The binder covered a helical surface of large ribosomal subunit protein uL29 from Candidatus Uhrbacteria, where acidic and basic side chains lie among leucines, isoleucines and alanines. All structures and binding effects described here were computed, and none was measured.

Target sequence: MDANTLRTKSREILAQDLKEAQARLKELRFKLSSNQLKDVRELRELKRGIARINTILAQTSKDEAGTSV

Starting binder, a 124-residue nanobody: QVQLVESGGGLVQAGDSLRLACAASGITLSDYSMGWFRQAPGKEREYIARIMAVLDIAYYADSVKGRYTISRDNAKNTAYLQMNSLKPEDTANYYCAASPPGKSKTSPSAYLYWGQGTQVTVSS

In silico complex, binder last:
């Protein structure tokens, strides 16, 4: 999902998907540390996705502060 | 009222490809985690694939990994399942399902909305 589409999502939807992604990432990191992870592609995708959601949340937090009527 | 409608099922030969579609109404599909399941006669409903609501990260059951691809088209409010290299054991009724964000799981009980199913039959 591109950044423009992410910006259309409510902060609640972004936060819920972020929580799911972070929980999965913790599980994969545990598997990696115990040599049980055979394919690191999911780990990389999760890290990239989490970073994108956090960036959007930071941007919209600043926009909310600046958009009071 | 939320409605999911599968289409694209049919009779194909082993080795063929088929693309299923799941058209949604009453919800914005890209706000939900999506899953595909299948059920062969006399068997329990089997998890096949899922895609996260926002991140679009896809996951697959081992039985279909490398052969199936889940995707969605937000403009059409439609999810897809591309099935390649089909085998007779892939014969089943295929269902799409939607789960609230943060609750995407491989269990059927985790999904709130379900389609009626579309039959896929793979002959040798």
């Amino acid at each position: 999902m591109d950044a423009n589409t992410l910006r259309t999502k409510s902060r609640e939807i972004l936060a819920q998907d972020l929580k799911e992604a972070q929980a999965r990432l913790k599980e994969l990191r545990f598997k990696l540390s115990s040599n049980q992870l055979k394919d690191v592609r999911e780990l990389r995708e999760l890290k990239r996705g989490i970073a994108r959601i956090n960036t959007i949340l930071a941007q919209t937090s600043k926009d909310e502060a600046g958009t009071s009527v | 009222q939320v409605q999911l409608v599968e289409s694209g099922g049919g009779l194909v030969q082993a080795g063929d490809s088929l693309r299923l579609a799941c058209a949604a109404s009453g919800i914005t599909l890209s706000d939900y985690s999506m899953g595909w399941f299948r059920q062969a006669p006399g068997k329990e409903r089997e998890y096949i694939a899922r895609i996260m609501a926002v991140l679009d990260i896809a996951y697959y059951a081992d039985s279909v990994k490398g052969r199936y691809t889940i995707s969605r088209d937000n403009a059409k409010n439609t999810a897809y399942l591309q099935m390649n290299s089909l085998k007779p054991e892939d014969t089943a009724n295929y269902y799409c399902a939607a789960s609230p964000p943060g609750k995407s799981k491989t269990s059927p009980s985790a999904y709130l909305y379900w389609g009626q199913g579309t039959q896929v039959t793979v002959s040798s």

Residues are numbered sequentially along each chain, not by an antibody scheme. Each candidate was compared with the parent sequence, the best design up to that point.

## Candidate 1: M52F, V54R

The predicted interaction with the target benefited greatly from M52F and V54R, both in CDR2. Phe52 kept the methionine's contacts with target Glu20 and Ala21 and also reached Asp17 and Leu46. Arg54 retained the backbone hydrogen bond to target Asp17 and the contact with Leu14, exchanged Leu6 for Ile13, and hydrogen-bonded to Ser10. Binder Tyr59 moved its hydrogen bond from target Glu42 to Glu20, while binder Ser30 lost its bond to target Lys9. The broad ring and the long, polar-tipped arginine probably covered the surface better, although their effects were not separated. Both were carried forward.

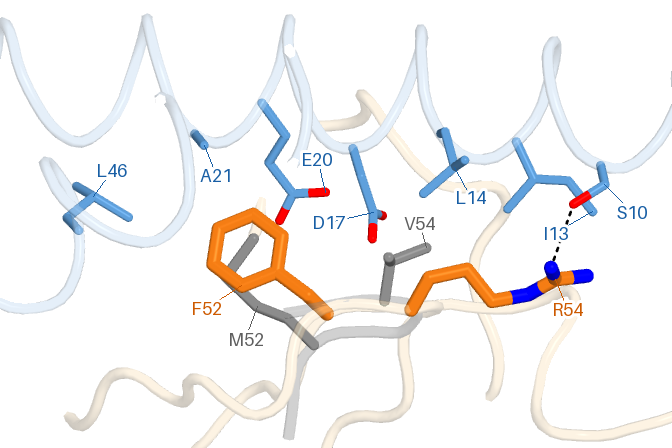
M52F and V54R, with old side chains gray and new ones orange, near target Ser10, Asp17 and Glu20 in blue. Each close-up shows one of several predicted models, with close polar atoms joined by dashes; the description keeps to bonds found in a majority of the models.

## Candidate 2: A53W, R54Y

Introducing A53W and R54Y sharply decreased predicted affinity. In the parent sequence, both CDR2 positions bonded to target Asp17 through their backbones. The variant could not be placed reliably, so crowding of that site by the rings remained a conjecture.

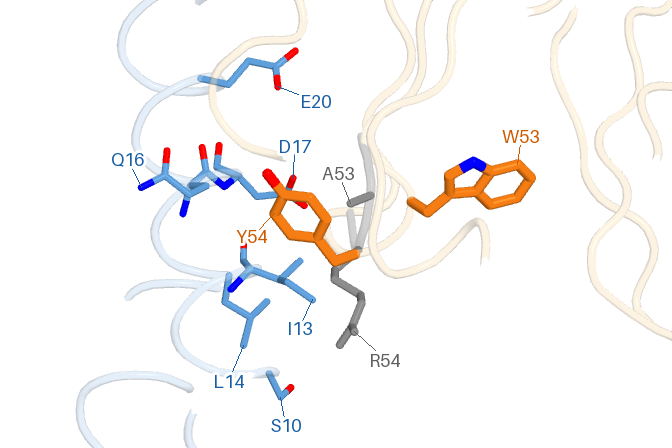
A53W and R54Y overlaid on the parent pose, near target Ser10, Ile13 and Asp17.

## Candidate 3: S104I, A110E

The binder was altered by S104I and A110E in CDR3, and its modelled grip was thereby tightened. Ser104 had made no steady contact, whereas Ile104 lay against target Ala23, Arg24 and Glu27. Position 110 had no lasting contact before or after. The likelier source of the gain was therefore isoleucine meeting the hydrocarbon portions of those target side chains. Both mutations were kept.

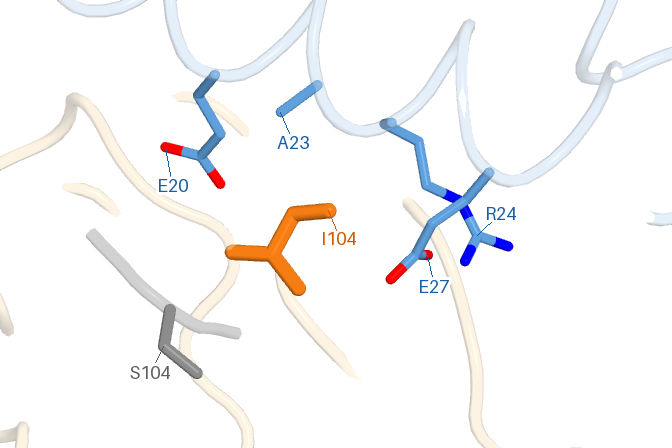
S104I beside target Ala23, Arg24 and Glu27.

## Candidate 4: R50N, A58H, P101V

Our calculations indicated that R50N, A58H and P101V strongly disfavored complex formation. Binder Arg50 had formed a salt bridge with target Glu20, Ala58 had grazed target Glu42, and Pro101 had rested on target Gln16. No dependable structure emerged. Neutral asparagine cannot replace the salt bridge, but any of the mutations could have contributed.

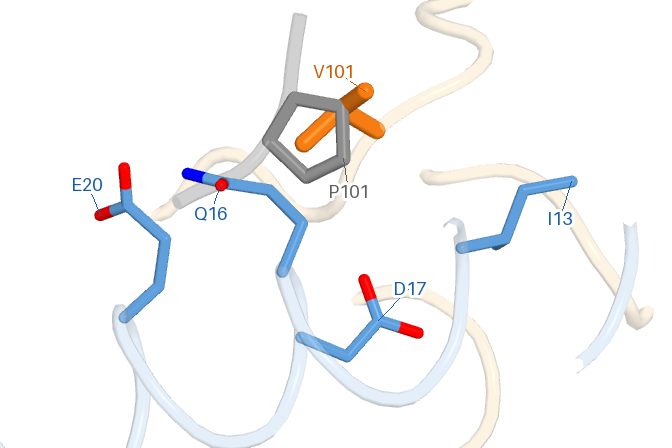
P101V near target Ile13 and Gln16.

## Candidate 5: L29F, S33A, I57H

With L29F, S33A and I57H, the complex was predicted to form more readily. Ile57 in CDR2 had touched target Glu45 and Leu46. His57 kept the Leu46 contact and hydrogen-bonded to target Glu42, suggesting that a polar ring suited this partly acidic patch. Neither new CDR1 residue made steady contact, though indirect effects were possible. The gain came despite loss of the salt bridge from binder Asp31 to target Lys9, and all three mutations entered the parent sequence.

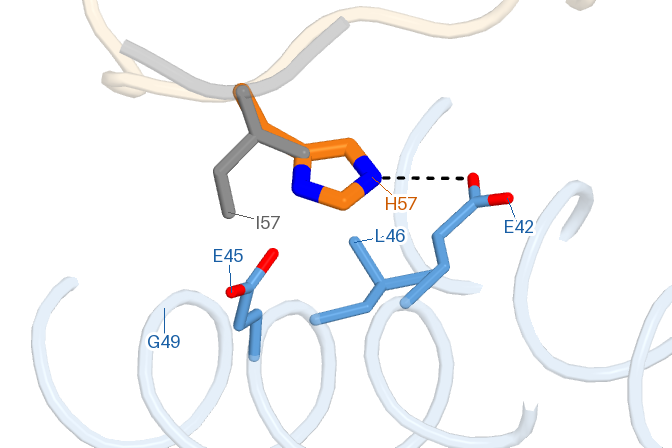
I57H beside target Glu42, Glu45 and Leu46.

## Candidate 6: L55I, H57Y

For L55I and H57Y, predicted affinity was compromised. Ile55 preserved the leucine's backbone bond to target Asp17 and its contacts with Gly49 and Ile53. Tyr57 lay against target Arg24, Glu45 and Leu46 but lacked the bond to Glu42. That loss may have mattered, as may the altered branching at position 55.

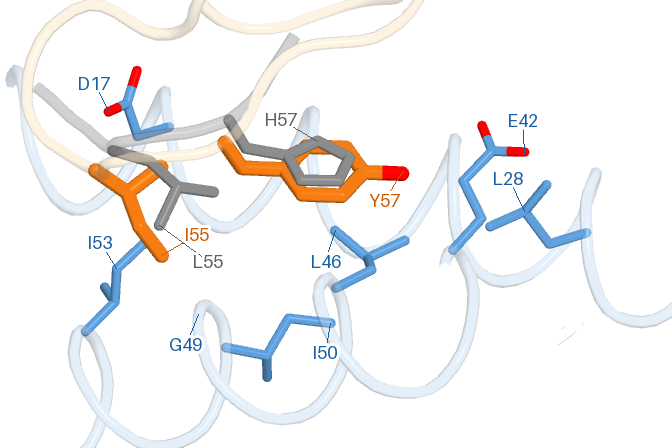
L55I and H57Y among target Asp17, Glu42, Leu46 and Ile53.

## Candidate 7: S30N, A53I

With S30N and A53I, the modelled interaction suffered severely, and the binder's placement became uncertain. Ser30 in CDR1 had only brushed target Ile13, whereas the Ala53 backbone had bonded to target Asp17. As in candidate 2, there may have been little room for a larger residue at position 53.

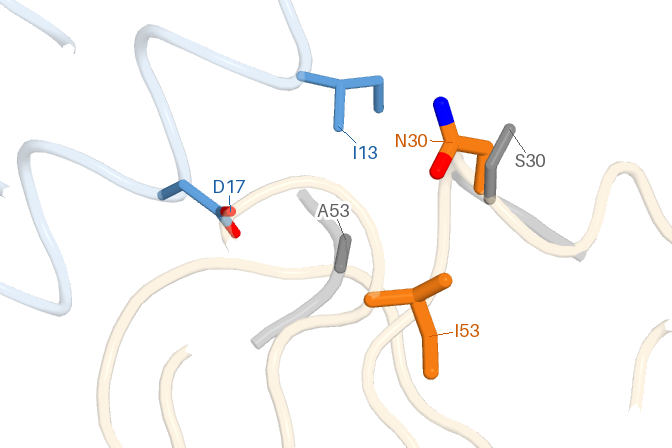
S30N and A53I overlaid on the parent pose, near target Ile13 and Asp17.

## Candidate 8: F52M, H57Y, I104F

Introducing F52M, H57Y and I104F decreased computed affinity. Met52 lost the ring's contact with target Asp17, and Phe104 left target Ala23 and Arg24, merely skimming Glu20. Tyr57 hydrogen-bonded to target Arg24 and Glu42, so a bond to Glu42 was apparently not enough to preserve the fit.

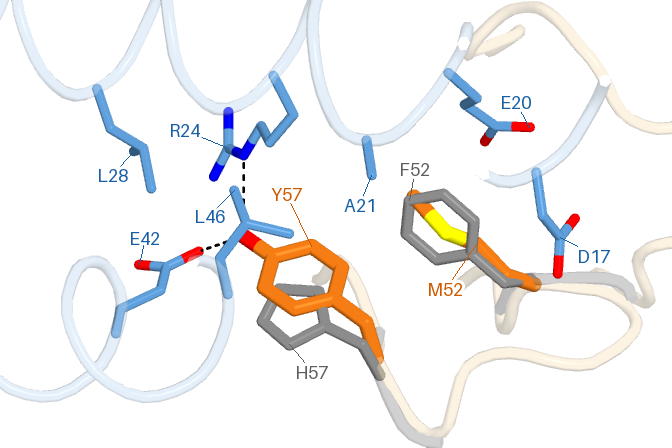
F52M and H57Y near target Asp17, Arg24 and Glu42.

## Candidate 9: F52M, H57F

The binder was altered by F52M and H57F, which loosened its predicted grip. Met52 again gave up target Asp17. Phe57 contacted target Glu42, Glu45 and Leu46, but its ring could not donate the histidine's hydrogen bond. Either loss could have been responsible.

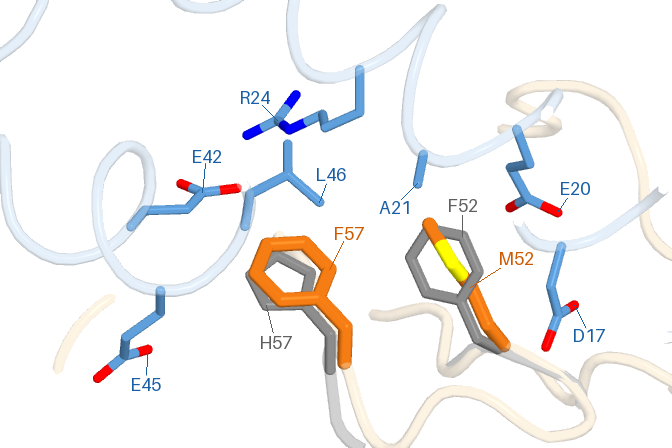
F52M and H57F near target Asp17, Glu42, Glu45 and Leu46.

## Candidate 10: F52M, R54V, H57I

Our calculations indicated that F52M, R54V and H57I, all returns to starting residues, disfavored complex formation. Val54 lost target Ser10, Ile13 and Leu14, and Ile57 made no hydrogen bond to target Glu42, while Met52 here matched the phenylalanine's contacts. Renewed bonds from binder Ser30 and Asp31 to target Lys9 evidently did not compensate.

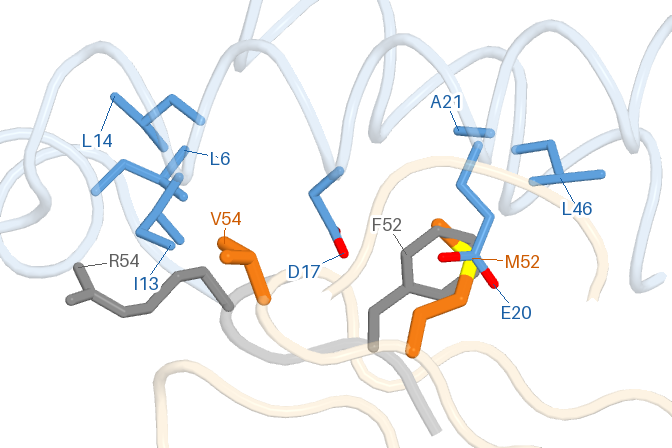
F52M and R54V near target Ile13, Leu14, Asp17 and Glu20.

## Candidate 11: H57R, P101R

With H57R and P101R, the complex was expected to form far less readily. His57 had bonded to target Glu42, and Pro101 had sat against target Ile13 and Gln16. Replacing proline may have disturbed the shape of CDR3, but there was no trustworthy pose from which to judge.

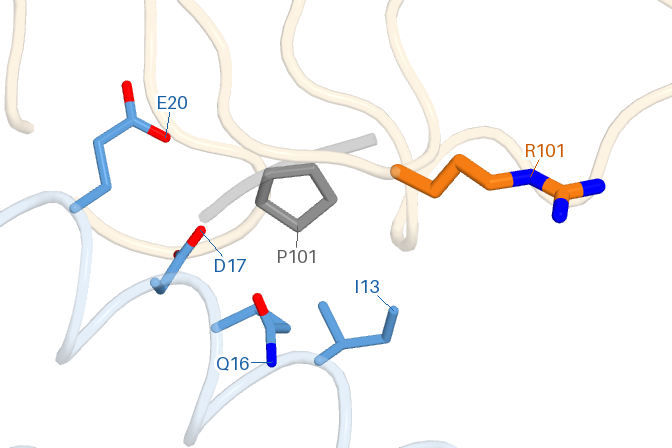
P101R overlaid on the parent pose, near target Ile13, Gln16 and Asp17.

## Candidate 12: R54A, K103P

For R54A and K103P, computed affinity was compromised. Ala54 kept the backbone bond to target Asp17 but no longer reached Ser10, Ile13 or Leu14, and binder Ala53 lost its own bond to Asp17. Position 103 touched target Glu20 only lightly as either residue. The contacts pointed to truncation of the arginine, without excluding an effect of proline on CDR3.

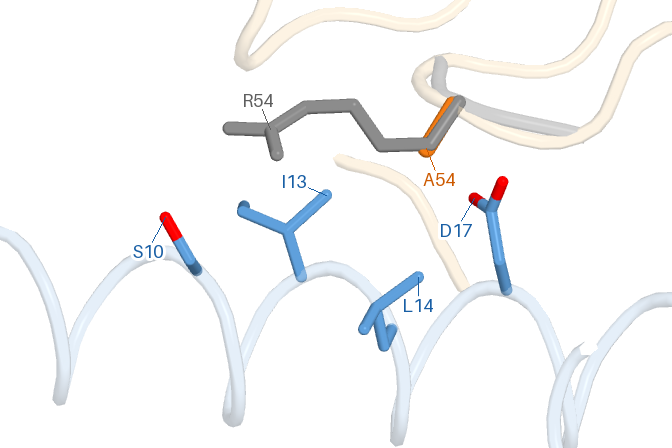
R54A beside target Ser10, Ile13, Leu14 and Asp17.

## Candidate 13: D31S, P101V, K103D

The predicted interaction between the target and the D31S, P101V, K103D variant suffered greatly, leaving no well-defined arrangement. Asp31 had leaned on target Lys9 and Ile13, and Pro101 on target Ile13 and Gln16. Besides replacing these residues, the mutations put a negative charge at position 103, which target Glu20 may have repelled.

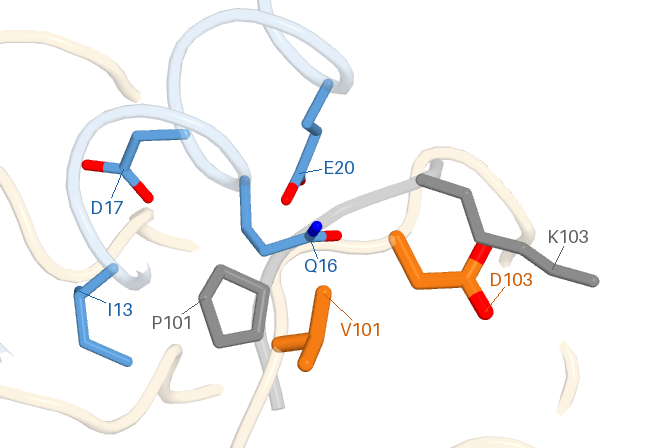
P101V and K103D overlaid on the parent pose, near target Gln16 and Glu20.

## Candidate 14: F52K, L55N, G102V

Introducing F52K, L55N and G102V greatly decreased predicted affinity, and the new contacts could not be established. Polar side chains replaced the hydrophobic ones that had covered target Ala21, Gly49 and Ile53. Valine may also have hindered the backbone conformation through which binder Gly102 bonded to target Glu20.

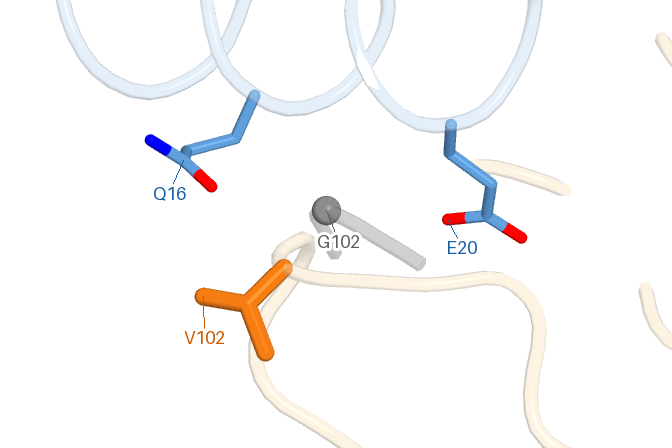
G102V overlaid on the parent pose, beside target Gln16 and Glu20.

## Candidate 15: F52M, H57Y

The binder was altered by F52M and H57Y, and its modelled grip was thereby loosened. Met52 lost contact with target Asp17, while Tyr57 bonded to target Arg24 and Glu42, just as in candidate 8. This pair was thus unfavorable even with binder Ile104 intact.

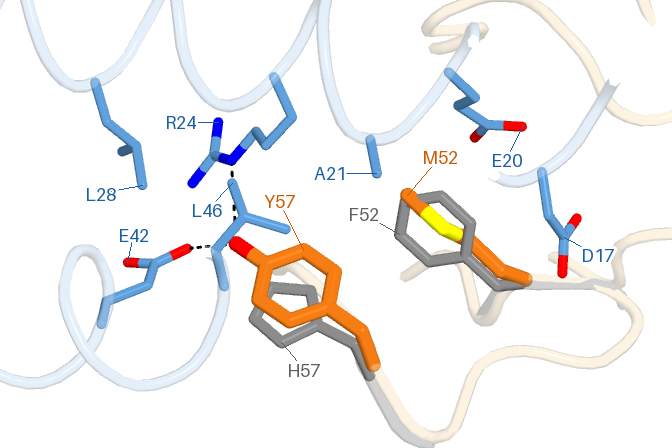
F52M and H57Y among target Asp17, Ala21, Arg24 and Glu42.

## Candidate 16: A53P, Y59F

Our calculations indicated that A53P and Y59F strongly disfavored complex formation. Ala53 had bonded to target Asp17 and Tyr59 to target Glu20. Proline lacks a backbone amide hydrogen and phenylalanine lacks a hydroxyl, so both bonds were plausibly lost, though the model was too uncertain to show this.

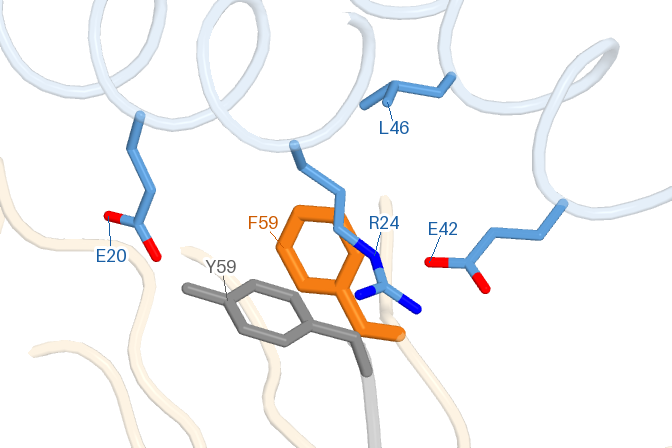
Y59F near target Glu20, Arg24 and Glu42.

## Candidate 17: D31Y, H57Q

With D31Y and H57Q, the complex was predicted to form about as readily. Tyr31 touched target Lys9 and Ile13 as the aspartate had. Gln57 traded the bond to target Glu42 for bonds to the backbone of Glu45 and Leu46, and binder Phe52 regained target Leu46. One polar attachment may have substituted for another. The parent sequence was retained.

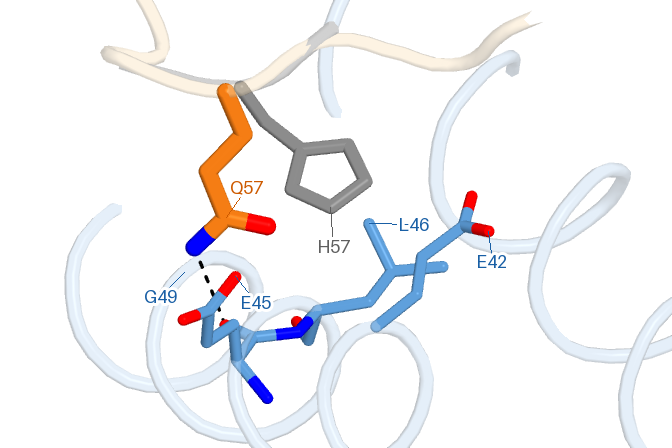
H57Q beside target Glu42, Glu45 and Leu46.

## Candidate 18: Y59R, G102Y

For Y59R and G102Y, predicted affinity was severely compromised. Both original residues had hydrogen-bonded to target Glu20, Gly102 through its backbone. Disruption around that glutamate was a reasonable explanation, but no credible binding geometry was obtained.

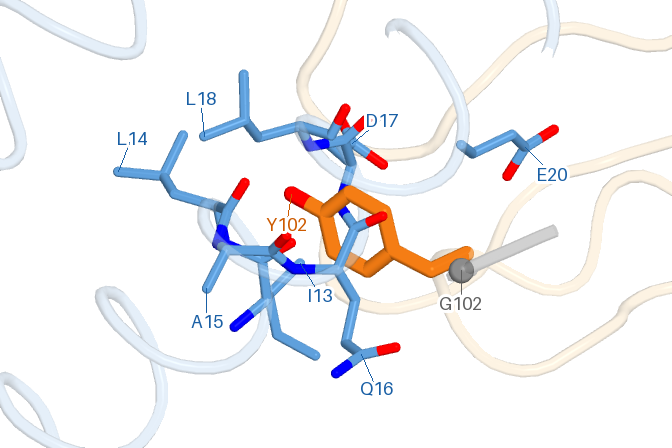
G102Y overlaid on the parent pose, near target Gln16, Asp17 and Glu20.

## Final design and target preferences

Candidate 5 was the best design overall and was predicted to bind far better than the starting nanobody, with a confidently modelled interface. It carried L29F, S33A, M52F, V54R, I57H, S104I and A110E.

Final sequence: QVQLVESGGGLVQAGDSLRLACAASGITFSDYAMGWFRQAPGKEREYIARIFARLDHAYYADSVKGRYTISRDNAKNTAYLQMNSLKPEDTANYYCAASPPGKIKTSPSEYLYWGQGTQVTVSS

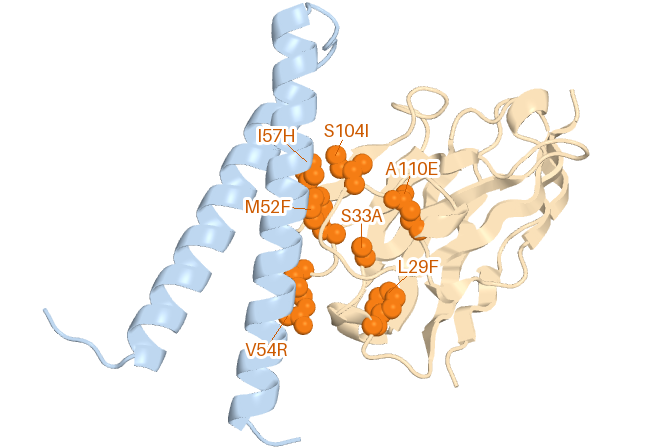
The final complex, with the target pale blue, the binder pale orange and side chains that differ from the start as orange spheres.

The predictions favored a binder anchored on target Asp17 and Glu20. The backbone of binder residues 53 to 55 engaged the aspartate, while binder Arg50, Tyr59 and Gly102 engaged the glutamate. Around this center, the favored binder had an aromatic ring at 52, a long hydrogen-bonding side chain at 54, leucine at 55 and a branched aliphatic residue at 104. Position 57 appeared to suit a medium-sized polar residue, histidine or possibly glutamine, whereas a salt bridge from position 31 seemed dispensable.

The predictions disfavored designs that replaced binder Ala53, Pro101 or Gly102, shortened Arg54, made positions 52 and 55 polar, or removed the partners of target Glu20. Because every candidate combined mutations, these preferences for individual positions remained inferences.